# Editing a nanobody against a Rhodanobacter transglycosylase-like protein

The target is a soluble lytic murein transglycosylase-like protein from Rhodanobacter, possibly just one domain of it. The site is a patch of helices and adjoining loops, and the binder is a 112-residue nanobody. All the structures and outcomes here are computed, and none has been measured.

Target sequence: MGGVLVLACLMGAPAHAQHSANECVAGAAQHYRVHPAVILAVMRQEGGRVGQVSTNRNGTYDIGPMQINSSHLSELSRYGISRAALLNDGCLNIYIGTWLLKREMVASGSLWSGIGQYHSHTPSLSIDYQWRIWRRLKQLADGR

Starting nanobody: EVQLVESGGGLVQAGGSLRLSCVASGITSRLKFMAWYRQPPGNERDWVATIAFSSTNYADSVKGRFTVSRDNAKNTLYLQMNSLEPEDTATYYCWDLFSEIWGQGTLVTVSS

Co-folded model of the target and the binder:
Amino acid sequence: MGGVLVLACLMGAPAHAQHSANECVAGAAQHYRVHPAVILAVMRQEGGRVGQVSTNRNGTYDIGPMQINSSHLSELSRYGISRAALLNDGCLNIYIGTWLLKREMVASGSLWSGIGQYHSHTPSLSIDYQWRIWRRLKQLADGR
Amino acid sequence: EVQLVESGGGLVQAGGSLRLSCVASGITSRLKFMAWYRQPPGNERDWVATIAFSSTNYADSVKGRFTVSRDNAKNTLYLQMNSLEPEDTATYYCWDLFSEIWGQGTLVTVSS
Repeated sequence: MGGVLVLACLMGAPAHAQHSANECVAGAAQHYRVHPAVILAVMRQEGGRVGQVSTNRNGTYDIGPMQINSSHLSELSRYGISRAALLNDGCLNIYIGTWLLKREMVASGSLWSGIGQYHSHTPSLSIDYQWRIWRRLKQLADGR
Repeated sequence: EVQLVESGGGLVQAGGSLRLSCVASGITSRLKFMAWYRQPPGNERDWVATIAFSSTNYADSVKGRFTVSRDNAKNTLYLQMNSLEPEDTATYYCWDLFSEIWGQGTLVTVSS
């Protein structure tokens, strides 16, 4: 089953992928104590979805709904988490992405610094990302 | 709070089989993200197998011989170990990624 089939499930409201994505966000938010709106904002800003790989100019690539950077693959492999699983299992991707996001928040001691560093540890790129996420949070608060 | 208790270890002849169990308490895990590790005598803990949502994965050294599974109704993670080799001798631990909790371990000794 490729990730392309996810859209059909929204119409039948099955117990599978699309409702599961919102449930996965809620579960990850609860588990890691990250507000679900922040997770949703990151997902909207990244524009990722199951099955998606996005290449970066530095030769790395970003994987799935949270656009998890390929630089994490070596570490994740020590937990038995493969590239294929991150690409094809949307709930796994959301949980791992939220774990990585929370880890940056804890490491920096700040919600917003953590959000920026999820994207890049380069200060200018980190700060720019924080503003992009803030705009997404505003859109979510406004019902858009 | 999650607690993990492994069982099923013991002494087995090479070529034999064992099934390890890891009983979880604490409903928050629901066995979504569980792994088996092993620590051979005098060595560091090595990854063995992972079961995560719909995905499973295995270390190369155990592929085709070991199978990870779970029974959510019993809050139990399993590791079926077949065609055991002396190099499989280790203390086996289950691990829950989301709570970052380890079990106490169960010793497997494979004699030649």

Numbering runs sequentially along each chain and follows no antibody scheme. At the start, the binder's Phe33 in CDR1 rests on target Ile81 and Leu92. In CDR2, Phe53 lies against target Cys91, Leu92 and Tyr95, while Ser54 hydrogen-bonds to target Asp89. In CDR3, Trp95 meets target Tyr79, and Phe98 covers target His31, Tyr32 and Tyr95. The binder's Tyr37, Thr50 and Asn57 hydrogen-bond to the target backbone from Arg78 to Gly80.

Each mutant is built on the best design so far, called the reference, and compared with it.

## 1. Ala52Thr

Ala52Thr is a large predicted regression from the reference. The binder's Ala52, in CDR2, only grazes target Asp89 and Leu92, and with threonine there the complex has no reliable pose. A branched side chain may need more room than this spot offers. Alanine stays.

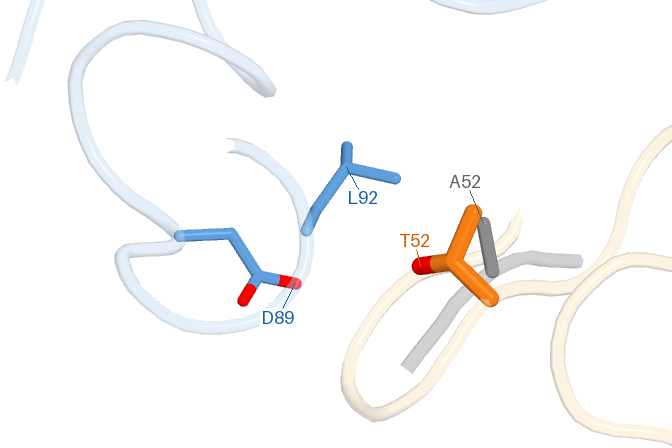
Binder Ala52Thr beside target Asp89 and Leu92, with the old side chain in gray, the new one in orange and the target's residues in blue. Here and below, any dashes link polar atoms that lie close in one sampled model; a bond that most other predictions lack is treated as absent in the text.

## 2. Ser99Thr

Ser99Thr leaves the nanobody a weaker binder in the prediction. Its Ser99, in CDR3, brushes target His31, and the mutant cannot be placed on the target with confidence. So light a contact does not explain the cost of an added methyl group. Serine is kept.

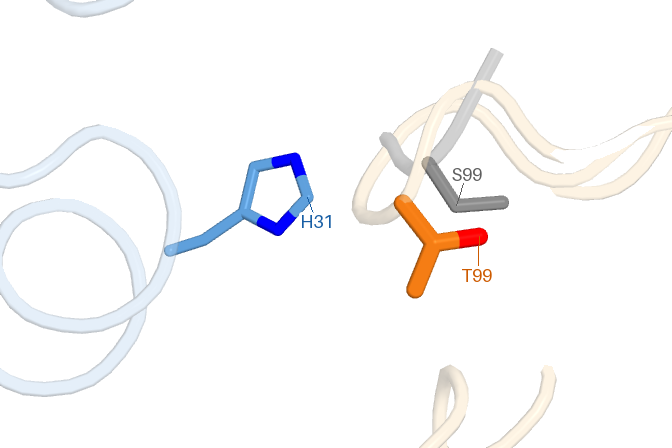
Binder Ser99Thr beside target His31.

## 3. Ser55Arg

The Ser55Arg mutant is expected to bind far less avidly than the reference. The binder's Ser55, in CDR2, sits at the margin of target Ala85 and Asp89. Arginine could in principle pair with the aspartate, but no dependable pose emerges, perhaps because it is too long for a loop lying this close. The edit is dropped.

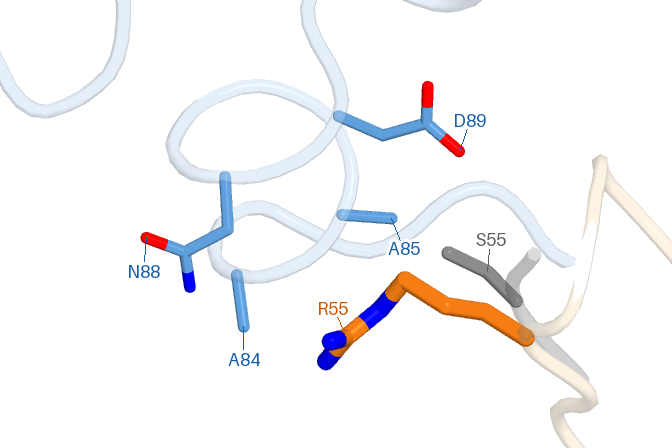
Binder Ser55Arg, laid onto the earlier design's pose, near target Ala84, Ala85, Asn88 and Asp89.

## 4. Phe33Leu

With Phe33Leu, predicted binding is greatly improved. Leucine keeps the ring's contacts with target Ile81 and Leu92, and the binder's Ala52 now settles against Leu92 as well. My reading is that a slimmer hydrophobic side chain suits this aliphatic patch and lets CDR2 sit more snugly. This mutant becomes the reference.

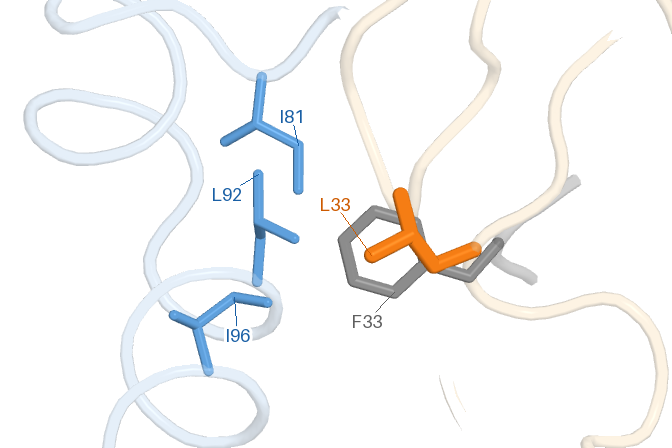
Binder Phe33Leu among target Ile81, Leu92 and Ile96.

## 5. Lys32Pro

Lys32Pro is a step back in computed binding. The binder's Lys32, in CDR1, hardly reaches target Tyr95, whereas proline presses against both Tyr95 and His31. However, the binder's Phe98 loses its own contact with Tyr95, so the new packing may come at the expense of a more useful interaction. Lysine stays.

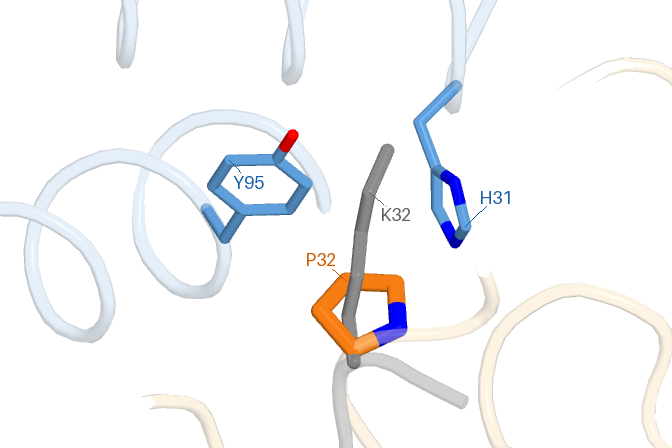
Binder Lys32Pro beside target His31 and Tyr95.

## 6. Leu33Lys

Leu33Lys makes for a much weaker predicted binder. The binder's Leu33 nestles against target Ile81 and Leu92, while lysine holds no lasting contact with the target. These hydrocarbon side chains offer a charged amine nothing in return for the water it would shed, which probably accounts for the loss. Leucine is retained.

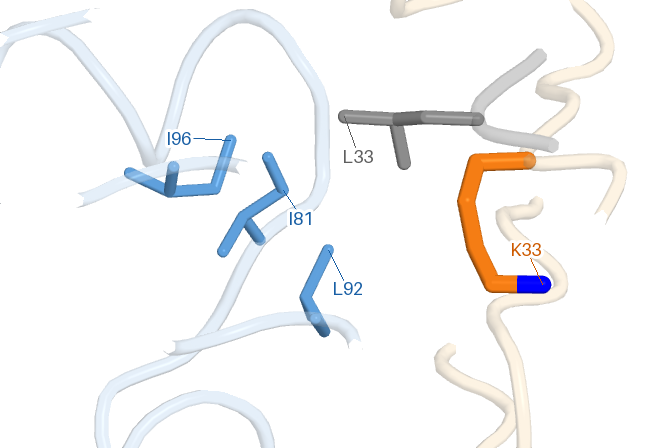
Binder Leu33Lys among target Ile81, Leu92 and Ile96.

## 7. Thr28Ile and Phe98Leu

The mutant carrying Thr28Ile and Phe98Leu should, by prediction, bind far more avidly than the reference. In CDR1, Thr28 skims target His31, and isoleucine has no persistent contact. In CDR3, Leu98 keeps the ring's contacts with target His31 and Tyr95, gives up Tyr32, and hydrogen-bonds to His31 through its backbone. The neighboring Leu97 now reaches target Ile81.

A better-seated CDR3 is a plausible explanation, but neither edit is tested alone, so neither can take the credit. Both go into the new reference.

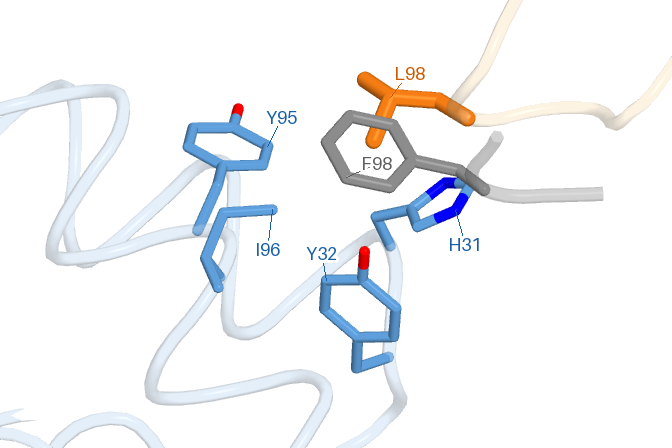
Binder Phe98Leu among target His31, Tyr32, Tyr95 and Ile96.

## 8. Leu98Asn

For Leu98Asn, the modelled affinity falls sharply. Asparagine preserves the interactions with target His31 and adds a hydrogen bond to target Tyr32, but it lets go of Tyr95. Although the binder's Leu97 picks up target Trp99, its Phe53 and Ser55 lose their hydrogen bonds to target Asp89. This aromatic surface seems to favor nonpolar cover over an extra polar bond. Leucine stays.

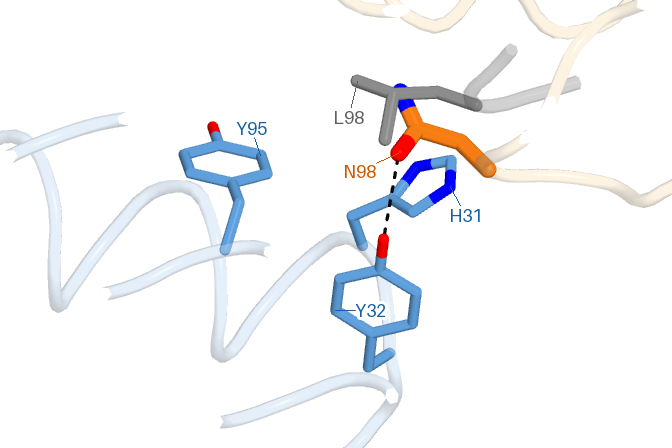
Binder Leu98Asn among target His31, Tyr32 and Tyr95.

## 9. Ala52Lys

Ala52Lys brings a steep predicted decline from the reference. The binder's Ala52 now rests on target Leu92, and lysine yields no trustworthy pose, despite the nearby negative charge of target Asp89. Together with the threonine result, this suggests a space that fits a methyl group and little more. Alanine is kept.

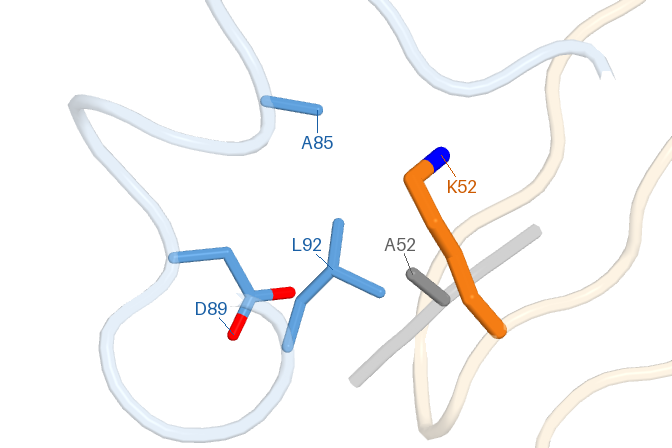
Binder Ala52Lys near target Ala85, Asp89 and Leu92.

## 10. Phe53Tyr

Phe53Tyr leaves the nanobody much weaker in the model. The binder's Phe53 spans target Cys91, Leu92 and Tyr95. Tyrosine keeps Cys91 and the backbone hydrogen bond to target Asp89, but slips off Leu92 and Tyr95. The added hydroxyl finds no hydrogen-bond partner on the target and may be poorly accommodated. The reference stands.

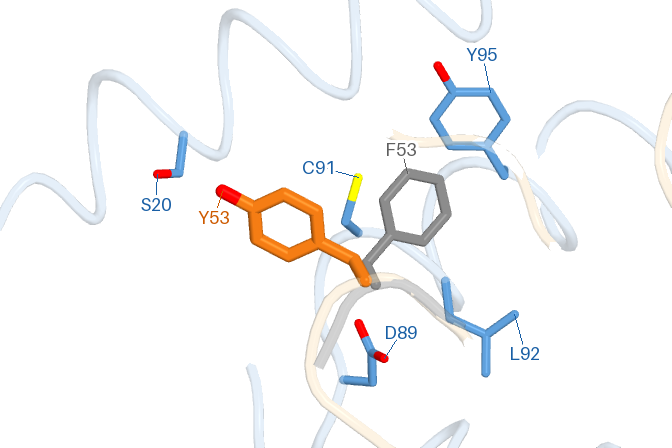
Binder Phe53Tyr with target Ser20, Asp89, Cys91, Leu92 and Tyr95.

## 11. Ser55Arg and Leu97Ile

The Ser55Arg and Leu97Ile mutant is expected to bind far less well than the reference. The binder's Ser55 by now touches target Ala85 and hydrogen-bonds to Asp89 through side chain and backbone, while its Leu97 lies on target Tyr79 and Ile81. The mutant has no convincing pose. Arginine alone had that effect on an earlier design, so it could suffice here, and we learn little about isoleucine. Neither edit is kept.

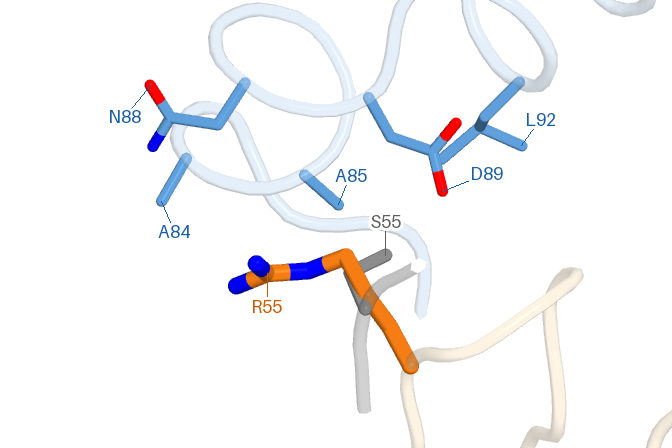
Binder Ser55Arg near target Ala84, Ala85, Asn88, Asp89 and Leu92.

## 12. Phe53Tyr and Leu97Ile

With Phe53Tyr and Leu97Ile together, predicted binding is greatly weakened. This time the binder's Tyr53 retains all of phenylalanine's contacts, so lost ring packing cannot be the general explanation for tyrosine's results. The binder's Ile97 loses target Ile81 and only grazes Tyr79, and its Ser55 no longer presses on target Asp89. Isoleucine may reach less well than leucine, but tyrosine is costly by itself, and I cannot divide the blame. Both are dropped.

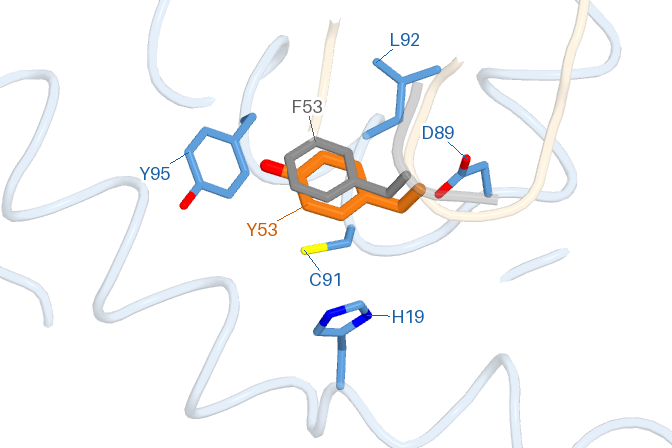
Binder Phe53Tyr with target His19, Asp89, Cys91, Leu92 and Tyr95.

## 13. Lys32Tyr

Lys32Tyr is a major regression in computed binding. Like lysine, tyrosine makes only glancing contact with target Tyr95. Elsewhere, the binder's Leu98 gains target Tyr32 and its Glu100 hydrogen-bonds to target Trp99, but its Phe53 and Ser55 lose their hydrogen bonds to target Asp89. The nanobody may be shifting toward CDR3 at the expense of CDR2. Lysine stays.

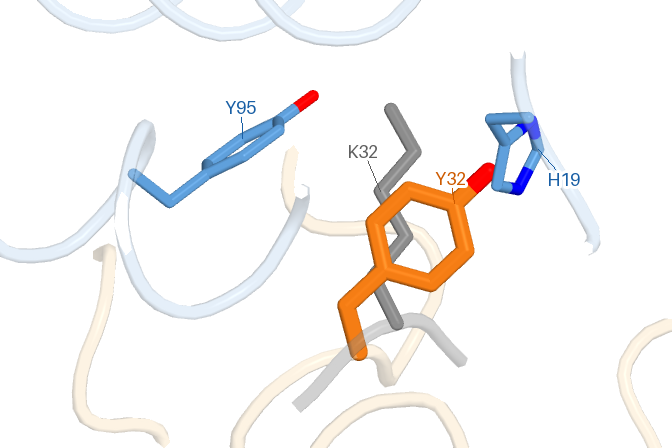
Binder Lys32Tyr near target His19 and Tyr95.

## 14. Lys32Ile

Lys32Ile gives a far weaker predicted binder. Isoleucine makes fuller contact with target Tyr95 than lysine does, and the binder's Leu98 again reaches target Tyr32. Yet the backbones of binder Phe53 and Ser55 lose their bonds to target Asp89. Every replacement tried at position 32 disturbs contacts elsewhere, so flexible lysine may simply interfere least. It is retained.

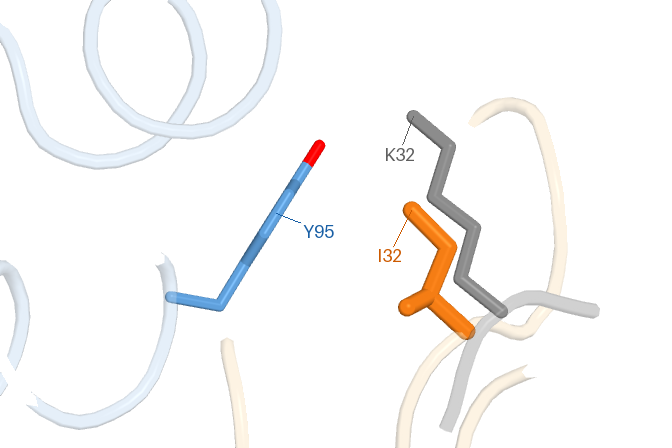
Binder Lys32Ile beside target Tyr95.

## 15. Thr50Asp

The Thr50Asp mutant is predicted to bind much less avidly than the reference. The binder's Thr50, in CDR2, hydrogen-bonds to the backbone of target Tyr79 and rests against Gly80. With aspartate, the placement of the nanobody becomes uncertain. A carboxylate cannot donate a hydrogen bond as threonine's hydroxyl can, and it would probably be costly to bury against this backbone. Threonine stays.

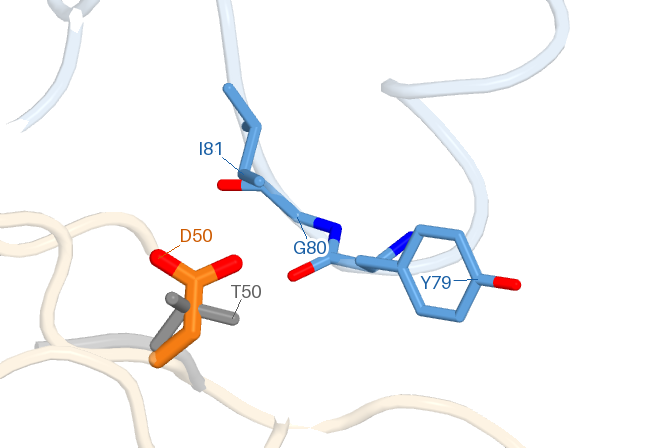
Binder Thr50Asp, laid onto the earlier design's pose, beside target Tyr79, Gly80 and Ile81.

## 16. Leu97Phe

With Leu97Phe, modelled binding is improved. Phenylalanine keeps leucine's contacts with target Tyr79 and Ile81 and extends to Ile96 and Trp99. The ring appears to fill a hydrophobic hollow that leucine only partly occupies. This mutant becomes the reference.

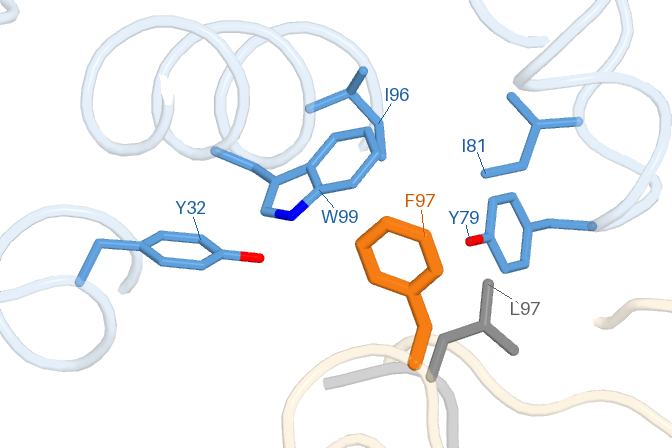
Binder Leu97Phe among target Tyr32, Tyr79, Ile81, Ile96 and Trp99.

## 17. Leu33Met

Leu33Met shows essentially no predicted change from the reference. Here the binder's Leu33 rests on target Leu92, and methionine additionally reaches Tyr95 and Ile96. Meanwhile, the binder's Lys32 trades a hydrogen bond to target Tyr95, present in this reference, for nonpolar contact. Its Phe53 loses the backbone bond to target Asp89, and Ser55 sits less closely on that residue. Gains and losses seem to cancel, and leucine is kept.

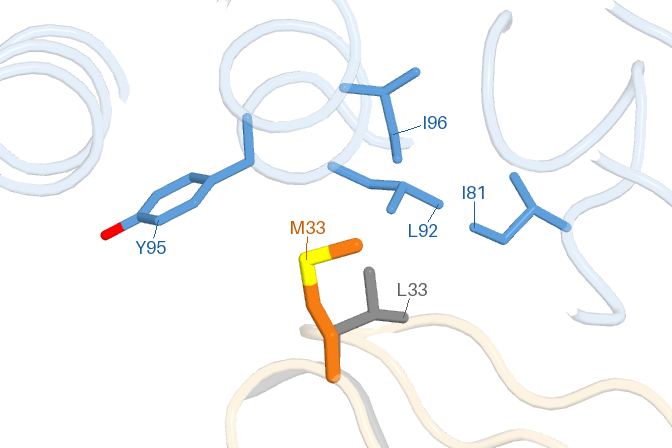
Binder Leu33Met among target Ile81, Leu92, Tyr95 and Ile96.

## What this target wants

The best design overall is mutant 16, which carries Thr28Ile, Phe33Leu, Leu97Phe and Phe98Leu. It is predicted to bind far better than the starting nanobody, and its interface is modelled with confidence.

Final nanobody: EVQLVESGGGLVQAGGSLRLSCVASGIISRLKLMAWYRQPPGNERDWVATIAFSSTNYADSVKGRFTVSRDNAKNTLYLQMNSLEPEDTATYYCWDFLSEIWGQGTLVTVSS

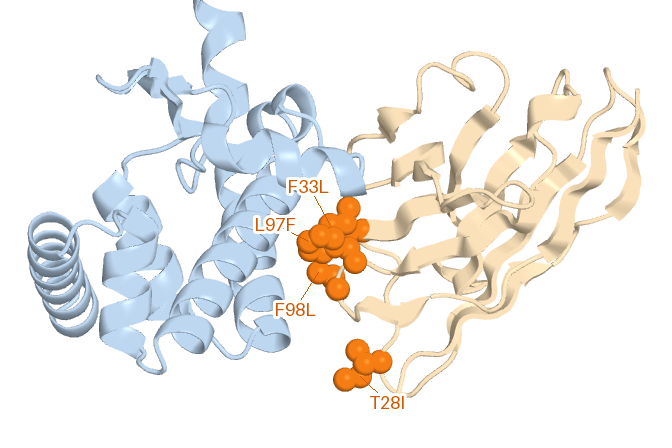
The final complex, with the target in pale blue, the binder in pale orange and the side chains that differ from the start as orange spheres.

The predictions favor nonpolar side chains sized to their spots. Binder position 33 suits leucine or methionine against target Leu92, while position 97 has room for phenylalanine among target Tyr79, Ile81, Ile96 and Trp99. Position 53 prefers phenylalanine over target Cys91, Leu92 and Tyr95. At position 98, leucine covers target His31, Tyr32 and Tyr95 in the final model, though its advantage over phenylalanine is seen only alongside Ile28.

They also favor small residues in CDR2: Ala52 against target Leu92, Ser55 beside the untested Ser54 at target Asp89, and Thr50 against the target backbone at Tyr79 and Gly80. The binder's Tyr37, Trp47, Asn57 and Trp95 also hold that stretch of the target but are never varied. Its Lys32 and Ser99 fare better than the alternatives tried.

The models argue against charge at binder positions 33 and 50, larger side chains at 52 and 55, a hydroxyl on the ring at 53 and a polar amide at 98. New contacts also deserve caution when they cost CDR2 its hydrogen bonds to target Asp89, since no mutant that makes this trade is predicted to bind better.